The starting design is an antibody Fv that lies across a helix and the neighboring strand of its target, a glycosyltransferase family 2 protein from Campylobacter coli. All the structures and binding effects described here are computed by a structure prediction model, not measured at the bench.

Target sequence: MEIKYDVSIIVPVYNRENLIKPCIDSINAQTLDKSRWEVIFVDDASTDGSVEVIEKLINENINYRIIKREIPSGNASAPRNEGIKASLGKYVFFFGLR

Starting design: VH: QVQLQESGPGLVKPSETLSLTCTVSGGSINGVRLYWGWIRQPPGKGLEWIGSIDFSGSTYYNPSLKSRVTISVDTSKNQFSLKMNSMTAADTAVYYCARTITNIYFYSGAVILGNNDYWGQGTLVTVSS VL: QSALTQPPSVSGAPGQRVAISCTGSSASISKYSRVHWYQQLPRTAPKLLIYGSKNRPSGVPDRFSGSQSGTSASLVITGLQPEDEADYFCQSFDRSLRTIVFGTGTKVTVL

Predicted complex (target, then binder):
């Protein structure tokens, strides 16, 4: 696994459009240099405005990514495992929005 | 502020190879979501995507041009380049370099290339004997 | 099929509303393949105007708005101003061809 960041924050998301921005504001309140950490959103086939909110954030923040599922996983651990597999951070943290 | 600048010759003879370089300043070429693209516009006409490359050297080409095009990246110089073989008069155009954002990754591994948020000013390449 | 379809021109008087359509296919415009819009002033490079079908980058006036429905998208300019006279291009990603595709372009004329 290629390490590019100190920290990967994995955010599983299902139908939480109103909580995504507060979640990111809370993470940004940490004092780390933003270039040293990444955010990976794992969208579990949301049907609300969650994906639209995430797309704006990832266009404005080059260290953010989204991984999409087209069909809900039905499995609470699948989005977490998918985020871990994609991570490029030395340490991995989770911040779920399901 | 990211800025892109094309450089290279403005005149190319028929059958010869076009070689252009794009220099990136105000930001690193090394981004996981960043693709570095070439787009051309014949005078008075629309835009045509030629191809894109990421910092690792993975390339994506317009199928109609693929046989003639090579895009490369030099991360130590913060530059990427276009070579296009067998130029004809139909290849006369303004050539732009651009930064492209990857919008979406799918669990399957598929990607969707997204918007071009920074463009060079463009360089006119004329193909003439 | 290799290009998104736009009207060749639209016009309006200052203060009016104009709309530009962008028509593709299920491969080129869909829930996942969003539409981006560029403004190209005479003899200049294109500039990103709308991304993700409806989002404005910082510095783009709110009189520009975008939407997407089915395999089509629309750019709307309200309160048309003389400086809006330009060429406008849509762009998406065709998932079948795995290519960036641009629209045919629309010239906006301010009367």
């Amino acid at each position: 696994m290629e390490i590019k960041y100190d920290v990967s924050i994995i955010v599983p998301v299902y139908n939480r459009e109103n909580l995504i921005k507060p979640c990111i504001d809370s993470i940004n309140a940490q004092t780390l240099d933003k270039s040293r950490w990444e955010v990976i959103f794992v969208d579990d086939a949301s049907t609300d405005g969650s994906v639209e909110v995430i797309e704006k954030l990832i266009n404005e923040n080059i260290n953010y990514r989204i991984i999409k599922r087209e069909i809900p996983s039905g499995n609470a651990s699948a989005p977490r495992n998918e985020g871990i597999k994609a991570s490029l951070g030395k340490y991995v943290f989770f911040f779920g929005l399901r | 502020q990211v800025q892109l600048q094309e450089s290279g010759p403005g005149l190319v003879k028929p059958s010869e190879t076009l070689s252009l370089t794009c220099t990136v300043s105000g930001g690193s070429i090394n981004g996981v979501r960043l693709y570095w693209g070439w787009i051309r516009q014949p005078p008075g006409k629309g835009l045509e995507w030629i191809g894109s490359i990421d910092f690792s050297g993975s390339t994506y080409y317009n199928p109609s041009l693929k046989s003639r095009v090579t895009i490369s990246v030099d991360t130590s110089k913060n530059q990427f380049s276009l070579k296009m073989n067998s130029m004809t008069a139909a290849d006369t155009a303004v050539y732009y370099c651009a930064r492209t954002i990857t919008n979406i990754y799918f669990y399957s591994g598929a990607v969707i290339l997204g918007n071009n948020d920074y463009w060079g000013q463009g360089t006119l390449v004329t193909v003439s004997s | 099929q290799s290009a998104l379809t736009q009207p060749p021109s639209v016009s309006g008087a200052p203060g009016q509303r104009v709309a530009i359509s962008c028509t593709g296919s299920s491969a080129s415009i869909s829930k996942y393949s969003r539409v981006h819009w560029y403004q190209q002033l005479p003899r200049t490079a294109p500039k990103l105007l709308i991304y993700g079908s409806k989002n404005r980058p910082s510095g783009v006036p709110d009189r520009f708005s975008g939407s997407q429905s089915g395999t089509s998208a629309s750019l709307v300019i309200t309160g048309l101003q003389p400086e809006d006279e330009a060429d406008y291009f849509c762009q998406s990603f065709d998932r079948s061809l795995r290519t960036i595709v641009f629209g045919t372009g629309t010239k906006v004329t301010v009367l």

Residues marked HC (heavy chain) or LC (light chain) belong to the antibody, and numbering is sequential along each chain. CDR-H3 runs beside the target strand, where HC Y105 and Y107 make backbone hydrogen bonds with target I66 and K68. In CDR-H1, HC R33 hydrogen-bonds to the backbone of target I58, N61 and Y64. LC R34 forms salt bridges with target E52 and E55 on the helix, and LC R95 with target E70. Each step is built on and compared with the reference, the best design so far.

HC N103K/I104Q underperforms the starting design in silico. HC N103 grazes target I66 and HC I104 rests against target K68, but the variant cannot be placed reliably. Added positive charge near that lysine or the loss of a hydrophobic side chain could be responsible.

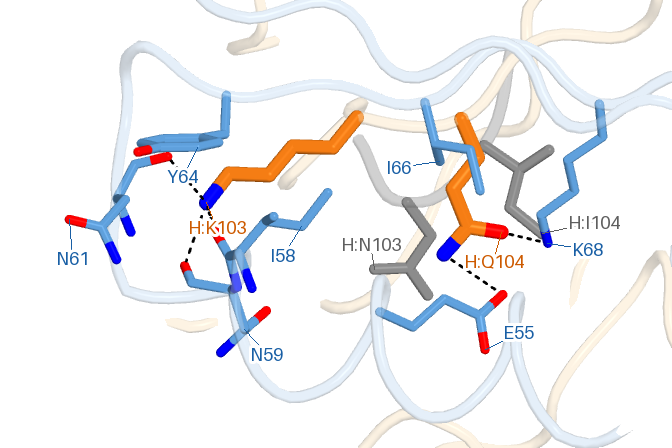
HC N103K/I104Q near target I66 and K68, with old side chains in gray, new ones in orange and target residues in blue. Each close-up shows one of several predicted models, with close polar atoms joined by dashes; only those that persist from model to model count as bonds in the text.

HC Y105E with LC R34Y gives a large predicted loss, and no dependable binding mode emerges. The pair removes both a ring lying against target R65 and the arginine that pairs with target E52 and E55, so neither change can be blamed alone.

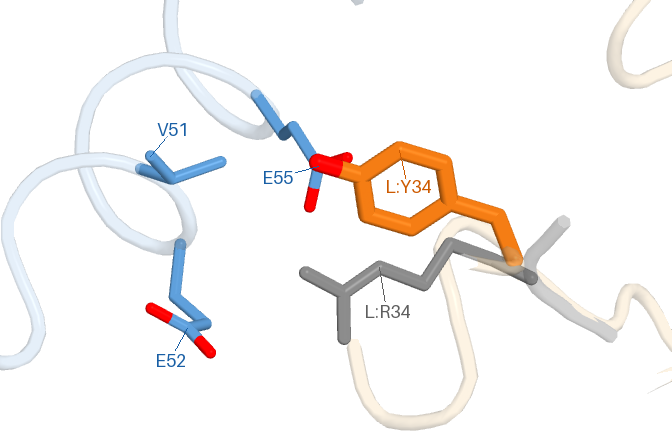
LC R34Y, overlaid on the reference pose, with target V51, E52 and E55.

HC V32K/F106R is strongly disfavored by the calculation. HC V32 sits against target K4, R65 and L88, and HC F106 against target K68 and E70. The variant's position is uncertain, perhaps because both changes bring positive charge toward basic residues.

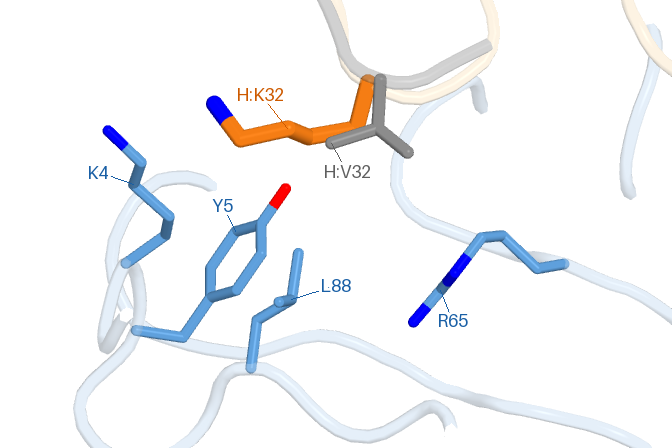
HC V32K with target K4, R65 and L88.

HC I101V leaves predicted binding about level. The isoleucine only brushes target N59 and I62, and the shorter valine makes no consistent contact, while HC L34 comes away from target I62. These contacts seem to contribute little.

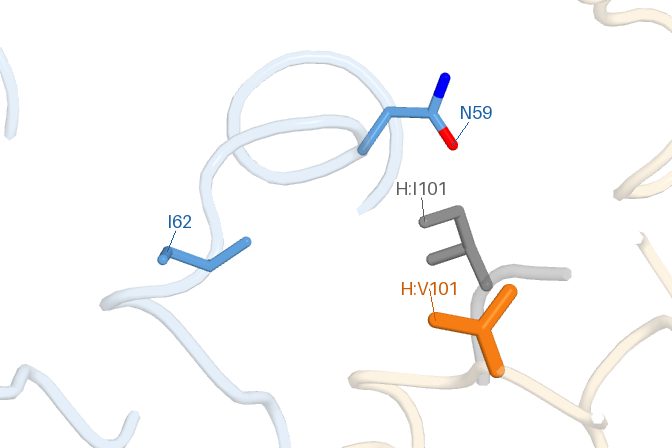
HC I101V with target N59 and I62.

LC R34K is also neutral in silico. Lysine keeps the salt bridges to target E52 and E55, suggesting that either positive side chain can serve this acidic face of the helix.

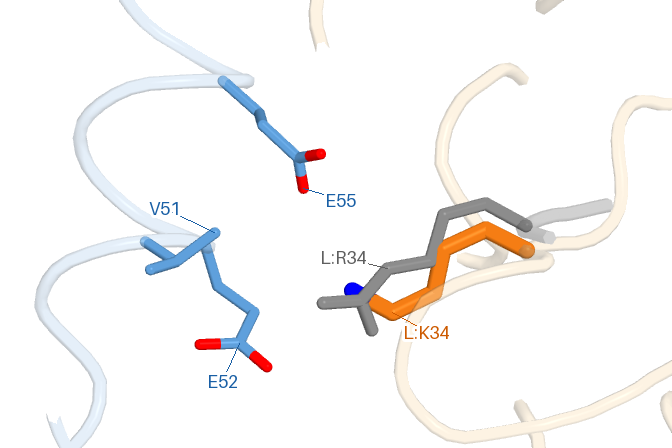
LC R34K with target E52 and E55.

HC I104L is predicted to boost binding and becomes the reference. Where isoleucine meets only target K68, leucine also reaches target I66, although LC R34 loses its salt bridge to target E52. Branching farther from the backbone may suit the hydrophobic surface here in this design.

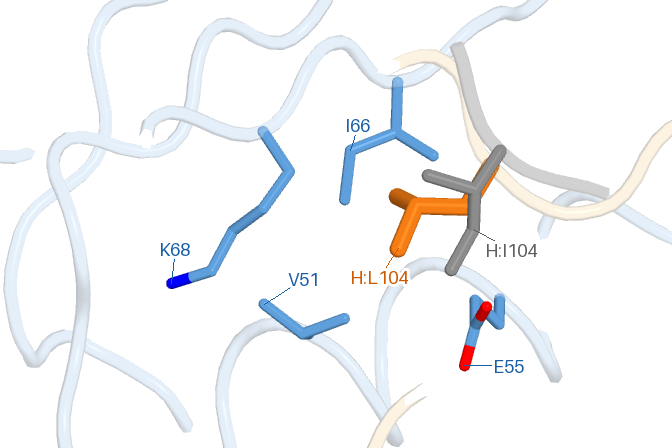
HC I104L with target E55, I66 and K68.

HC F106G brings a predicted loss. The ring's packing against target K68 and E70 disappears, and the backbone hydrogen bond to target K68 shifts from HC Y107 to the glycine. LC Y32 gains contact with target E70, which apparently cannot offset the missing ring or a more flexible loop.

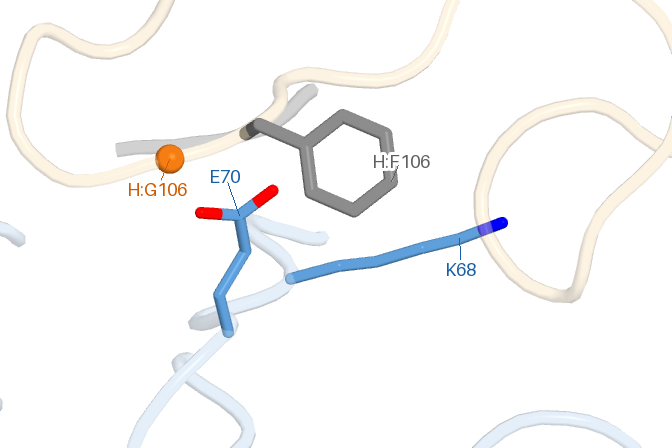
HC F106G with target K68 and E70.

HC I101L with LC P57R outperforms the reference in silico, and both changes are kept. Leucine settles against target N59, which isoleucine only skimmed, and the arginine just reaches target E60, where proline had no stable contact. HC F55 also meets target K4, and LC Y51 gains packing and a backbone hydrogen bond at target K56. Closer packing and complementary charge may both help, but their shares are unknown.

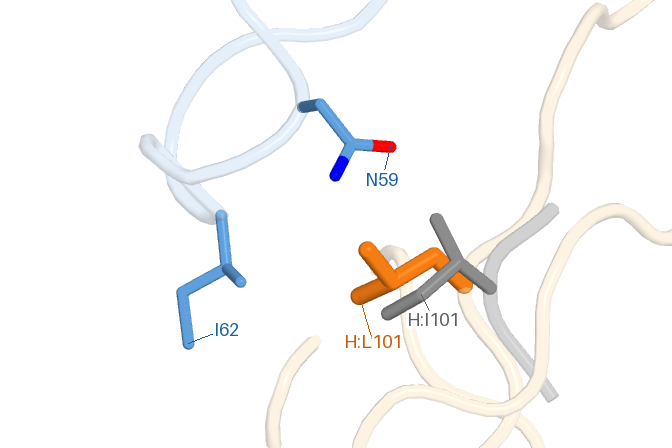
HC I101L with target N59 and I62.

HC Y105K with LC Y51N is predicted to diminish binding. The lysine retains the backbone bonds but loses tyrosine's packing on target R65 and I67. The asparagine hydrogen-bonds to target N59 but gives up target K56. HC V32 and F55 also lose contacts around target K4, so the cost may be spread across the interface.

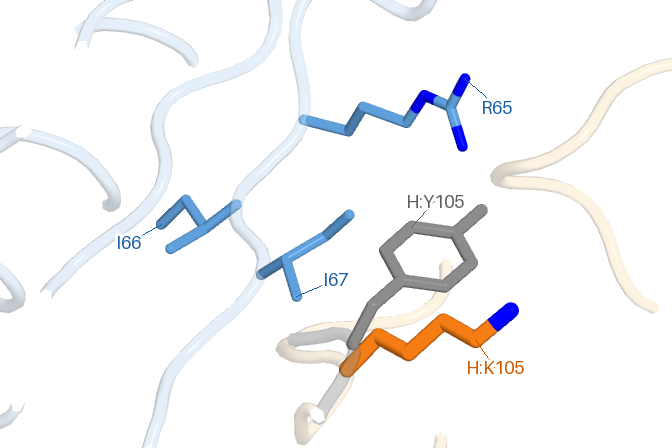
HC Y105K with target R65, I66 and I67.

HC Y107P yields a predicted gain and is carried forward. Proline lies against target I67 and E82, replacing a tyrosine that touched target R69 and E82 and bonded to the backbone of target K68. That bond goes, as do a few contacts elsewhere, so the contacts alone do not explain the gain. Proline may hold the loop in a suitable shape.

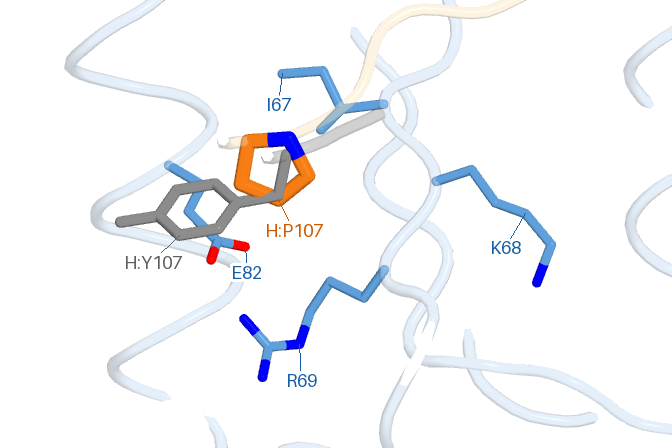
HC Y107P with target I67, K68, R69 and E82.

HC Y105R is disfavored by the calculation. The backbone bonds survive, but packing on target R65 and I67 is lost, and HC F55 leaves target K4. Together with the lysine variant, this suggests that positive charge is unwelcome beside target R65.

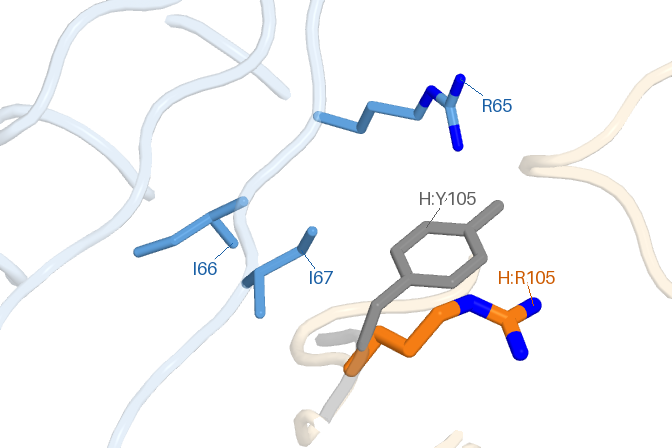
HC Y105R with target R65, I66 and I67.

HC L104Y makes no appreciable difference in silico, so leucine stays. Leucine here touches target I66, whereas tyrosine also covers target V51, E55 and K68 and hydrogen-bonds to E55. The site has room for a ring, but the extra contacts bring no predicted benefit.

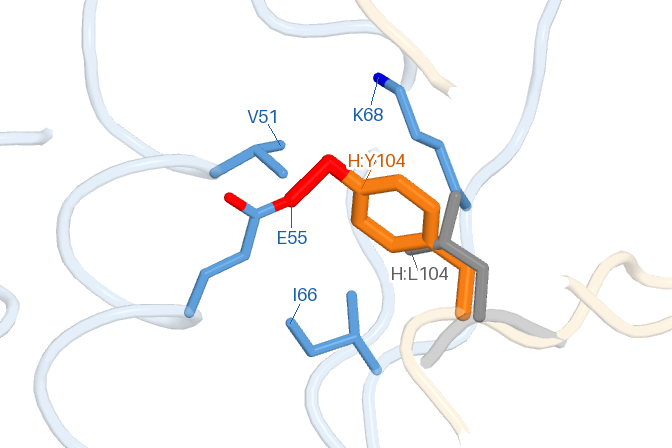
HC L104Y with target V51, E55, I66 and K68.

HC N103G/Y105E is favored by the calculation and becomes the reference. Glutamate forms a salt bridge with target R65 while preserving the backbone bonds and the packing on target I67. Glycine, like the asparagine before it, only skims target I58 and I66. HC L104 gains contact with target E55, and LC N55 with target K56. Charge pairing is a plausible cause, though glycine may contribute. The earlier loss involving HC Y105E may therefore reflect LC R34Y or the different background.

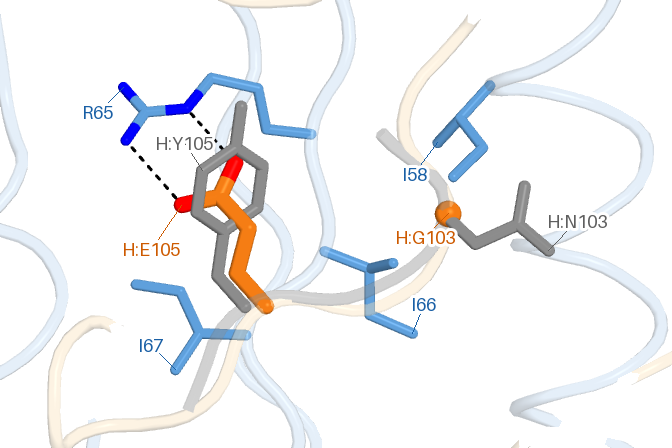
HC N103G/Y105E with target I58, R65, I66 and I67.

HC F55V/N115V underperforms by a wide margin in silico and has no well-defined placement. The small hydrophobic valines can offer neither the ring that rests on target K4 nor the side-chain hydrogen bond to target N59. Either omission could matter.

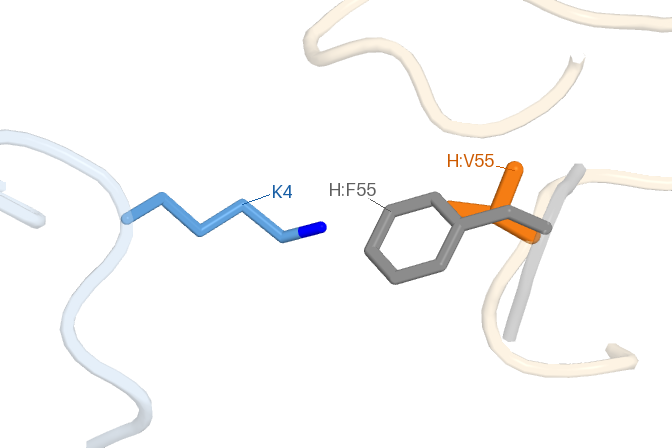
HC F55V, overlaid on the reference pose, with target K4.

HC R33M/F106R is predicted to diminish binding sharply, leaving the complex uncertain. Methionine cannot reproduce arginine's hydrogen bonds to the backbone of target I58 and Y64, and the second change again swaps a ring for a positive charge beside target K68.

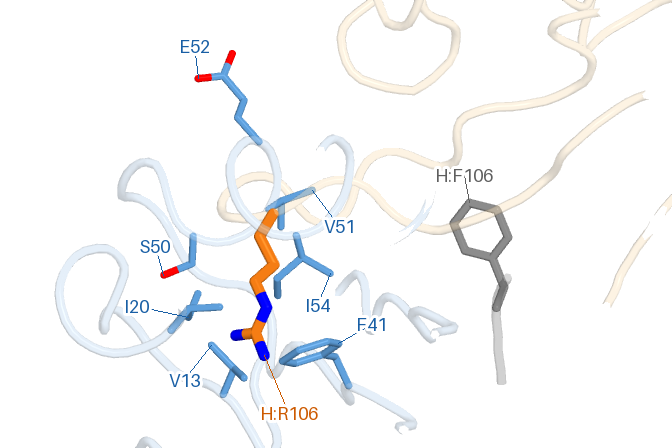
HC F106R, overlaid on the reference pose, with target residues including V51, E52 and I54.

HC F55Y performs on a par with the reference in silico. Both rings rest on target K4, and the added hydroxyl finds no new partner.

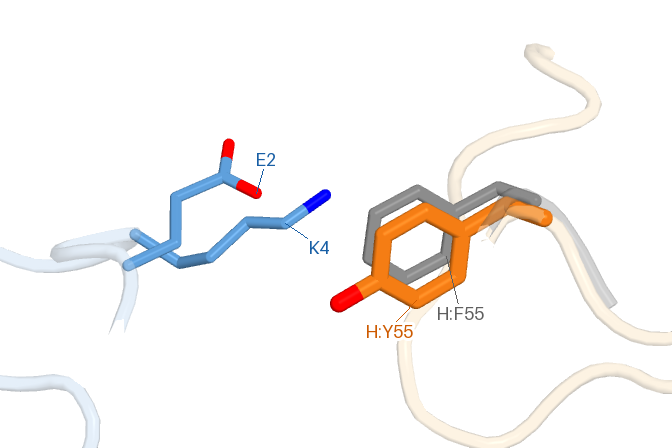
HC F55Y with target E2 and K4.

HC R33V causes a large predicted loss on its own, and the antibody no longer docks convincingly. Arginine bonds to the backbone of target I58 and Y64 while lying along target I58, I62 and R65. Valine has neither the reach nor the side-chain donors, which points to this arginine as an anchor.

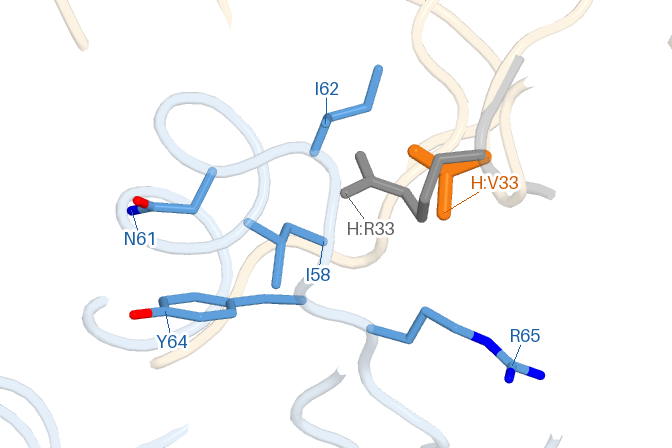
HC R33V, overlaid on the reference pose, with target I58, I62, Y64 and R65.

HC L104I leaves predicted binding essentially unchanged, and leucine is retained. Isoleucine keeps only target K68 from leucine's contacts with target E55, I66 and K68, and HC F106 loses its packing on K68. Leucine's earlier advantage thus seems to depend on the surrounding sequence.

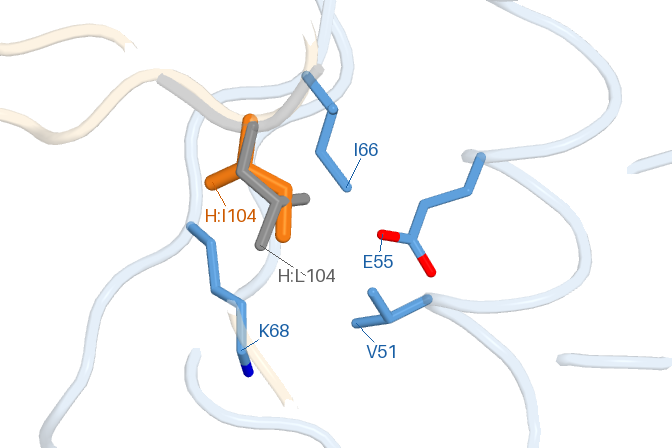
HC L104I with target E55, I66 and K68.

The best design overall carries HC I101L/N103G/I104L/Y105E/Y107P and LC P57R. It far outperforms the start in silico, and its interface is modelled with confidence.

Final design: VH: QVQLQESGPGLVKPSETLSLTCTVSGGSINGVRLYWGWIRQPPGKGLEWIGSIDFSGSTYYNPSLKSRVTISVDTSKNQFSLKMNSMTAADTAVYYCARTLTGLEFPSGAVILGNNDYWGQGTLVTVSS VL: QSALTQPPSVSGAPGQRVAISCTGSSASISKYSRVHWYQQLPRTAPKLLIYGSKNRRSGVPDRFSGSQSGTSASLVITGLQPEDEADYFCQSFDRSLRTIVFGTGTKVTVL

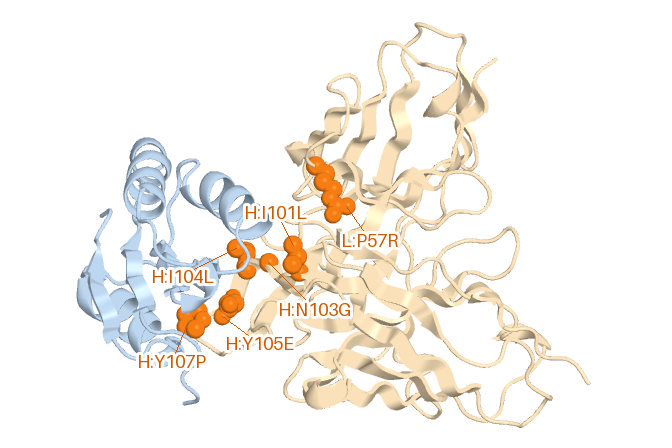
The whole final complex, with the target in pale blue, the antibody in pale orange and side chains that differ from the start as orange spheres.

For this target, the predictions favor a CDR-H3 that pairs backbone to backbone with target I66 and K68, supported by arginine at HC 33 bonding to the backbone near the end of the helix. Along the strand, they favor glutamate at HC 105 facing target R65 (gained together with glycine at HC 103), phenylalanine at HC 106 over target K68 and E70, and proline at HC 107 against target I67 and E82. HC 104 accepts leucine, isoleucine or tyrosine, and leucine at HC 101 comes with LC R57 as a favored pair.

Around this core, the favored designs keep an aromatic ring at HC 55 against target K4, arginine or lysine at LC 34 facing target E55, and LC Y51 and HC N115 beside target N59, though the last two were only altered alongside other changes. The calculations argue against replacing HC R33 with a hydrophobic residue, removing the ring at HC 106, or placing positive charge beside the target's basic R65 and, less certainly, K4 and K68.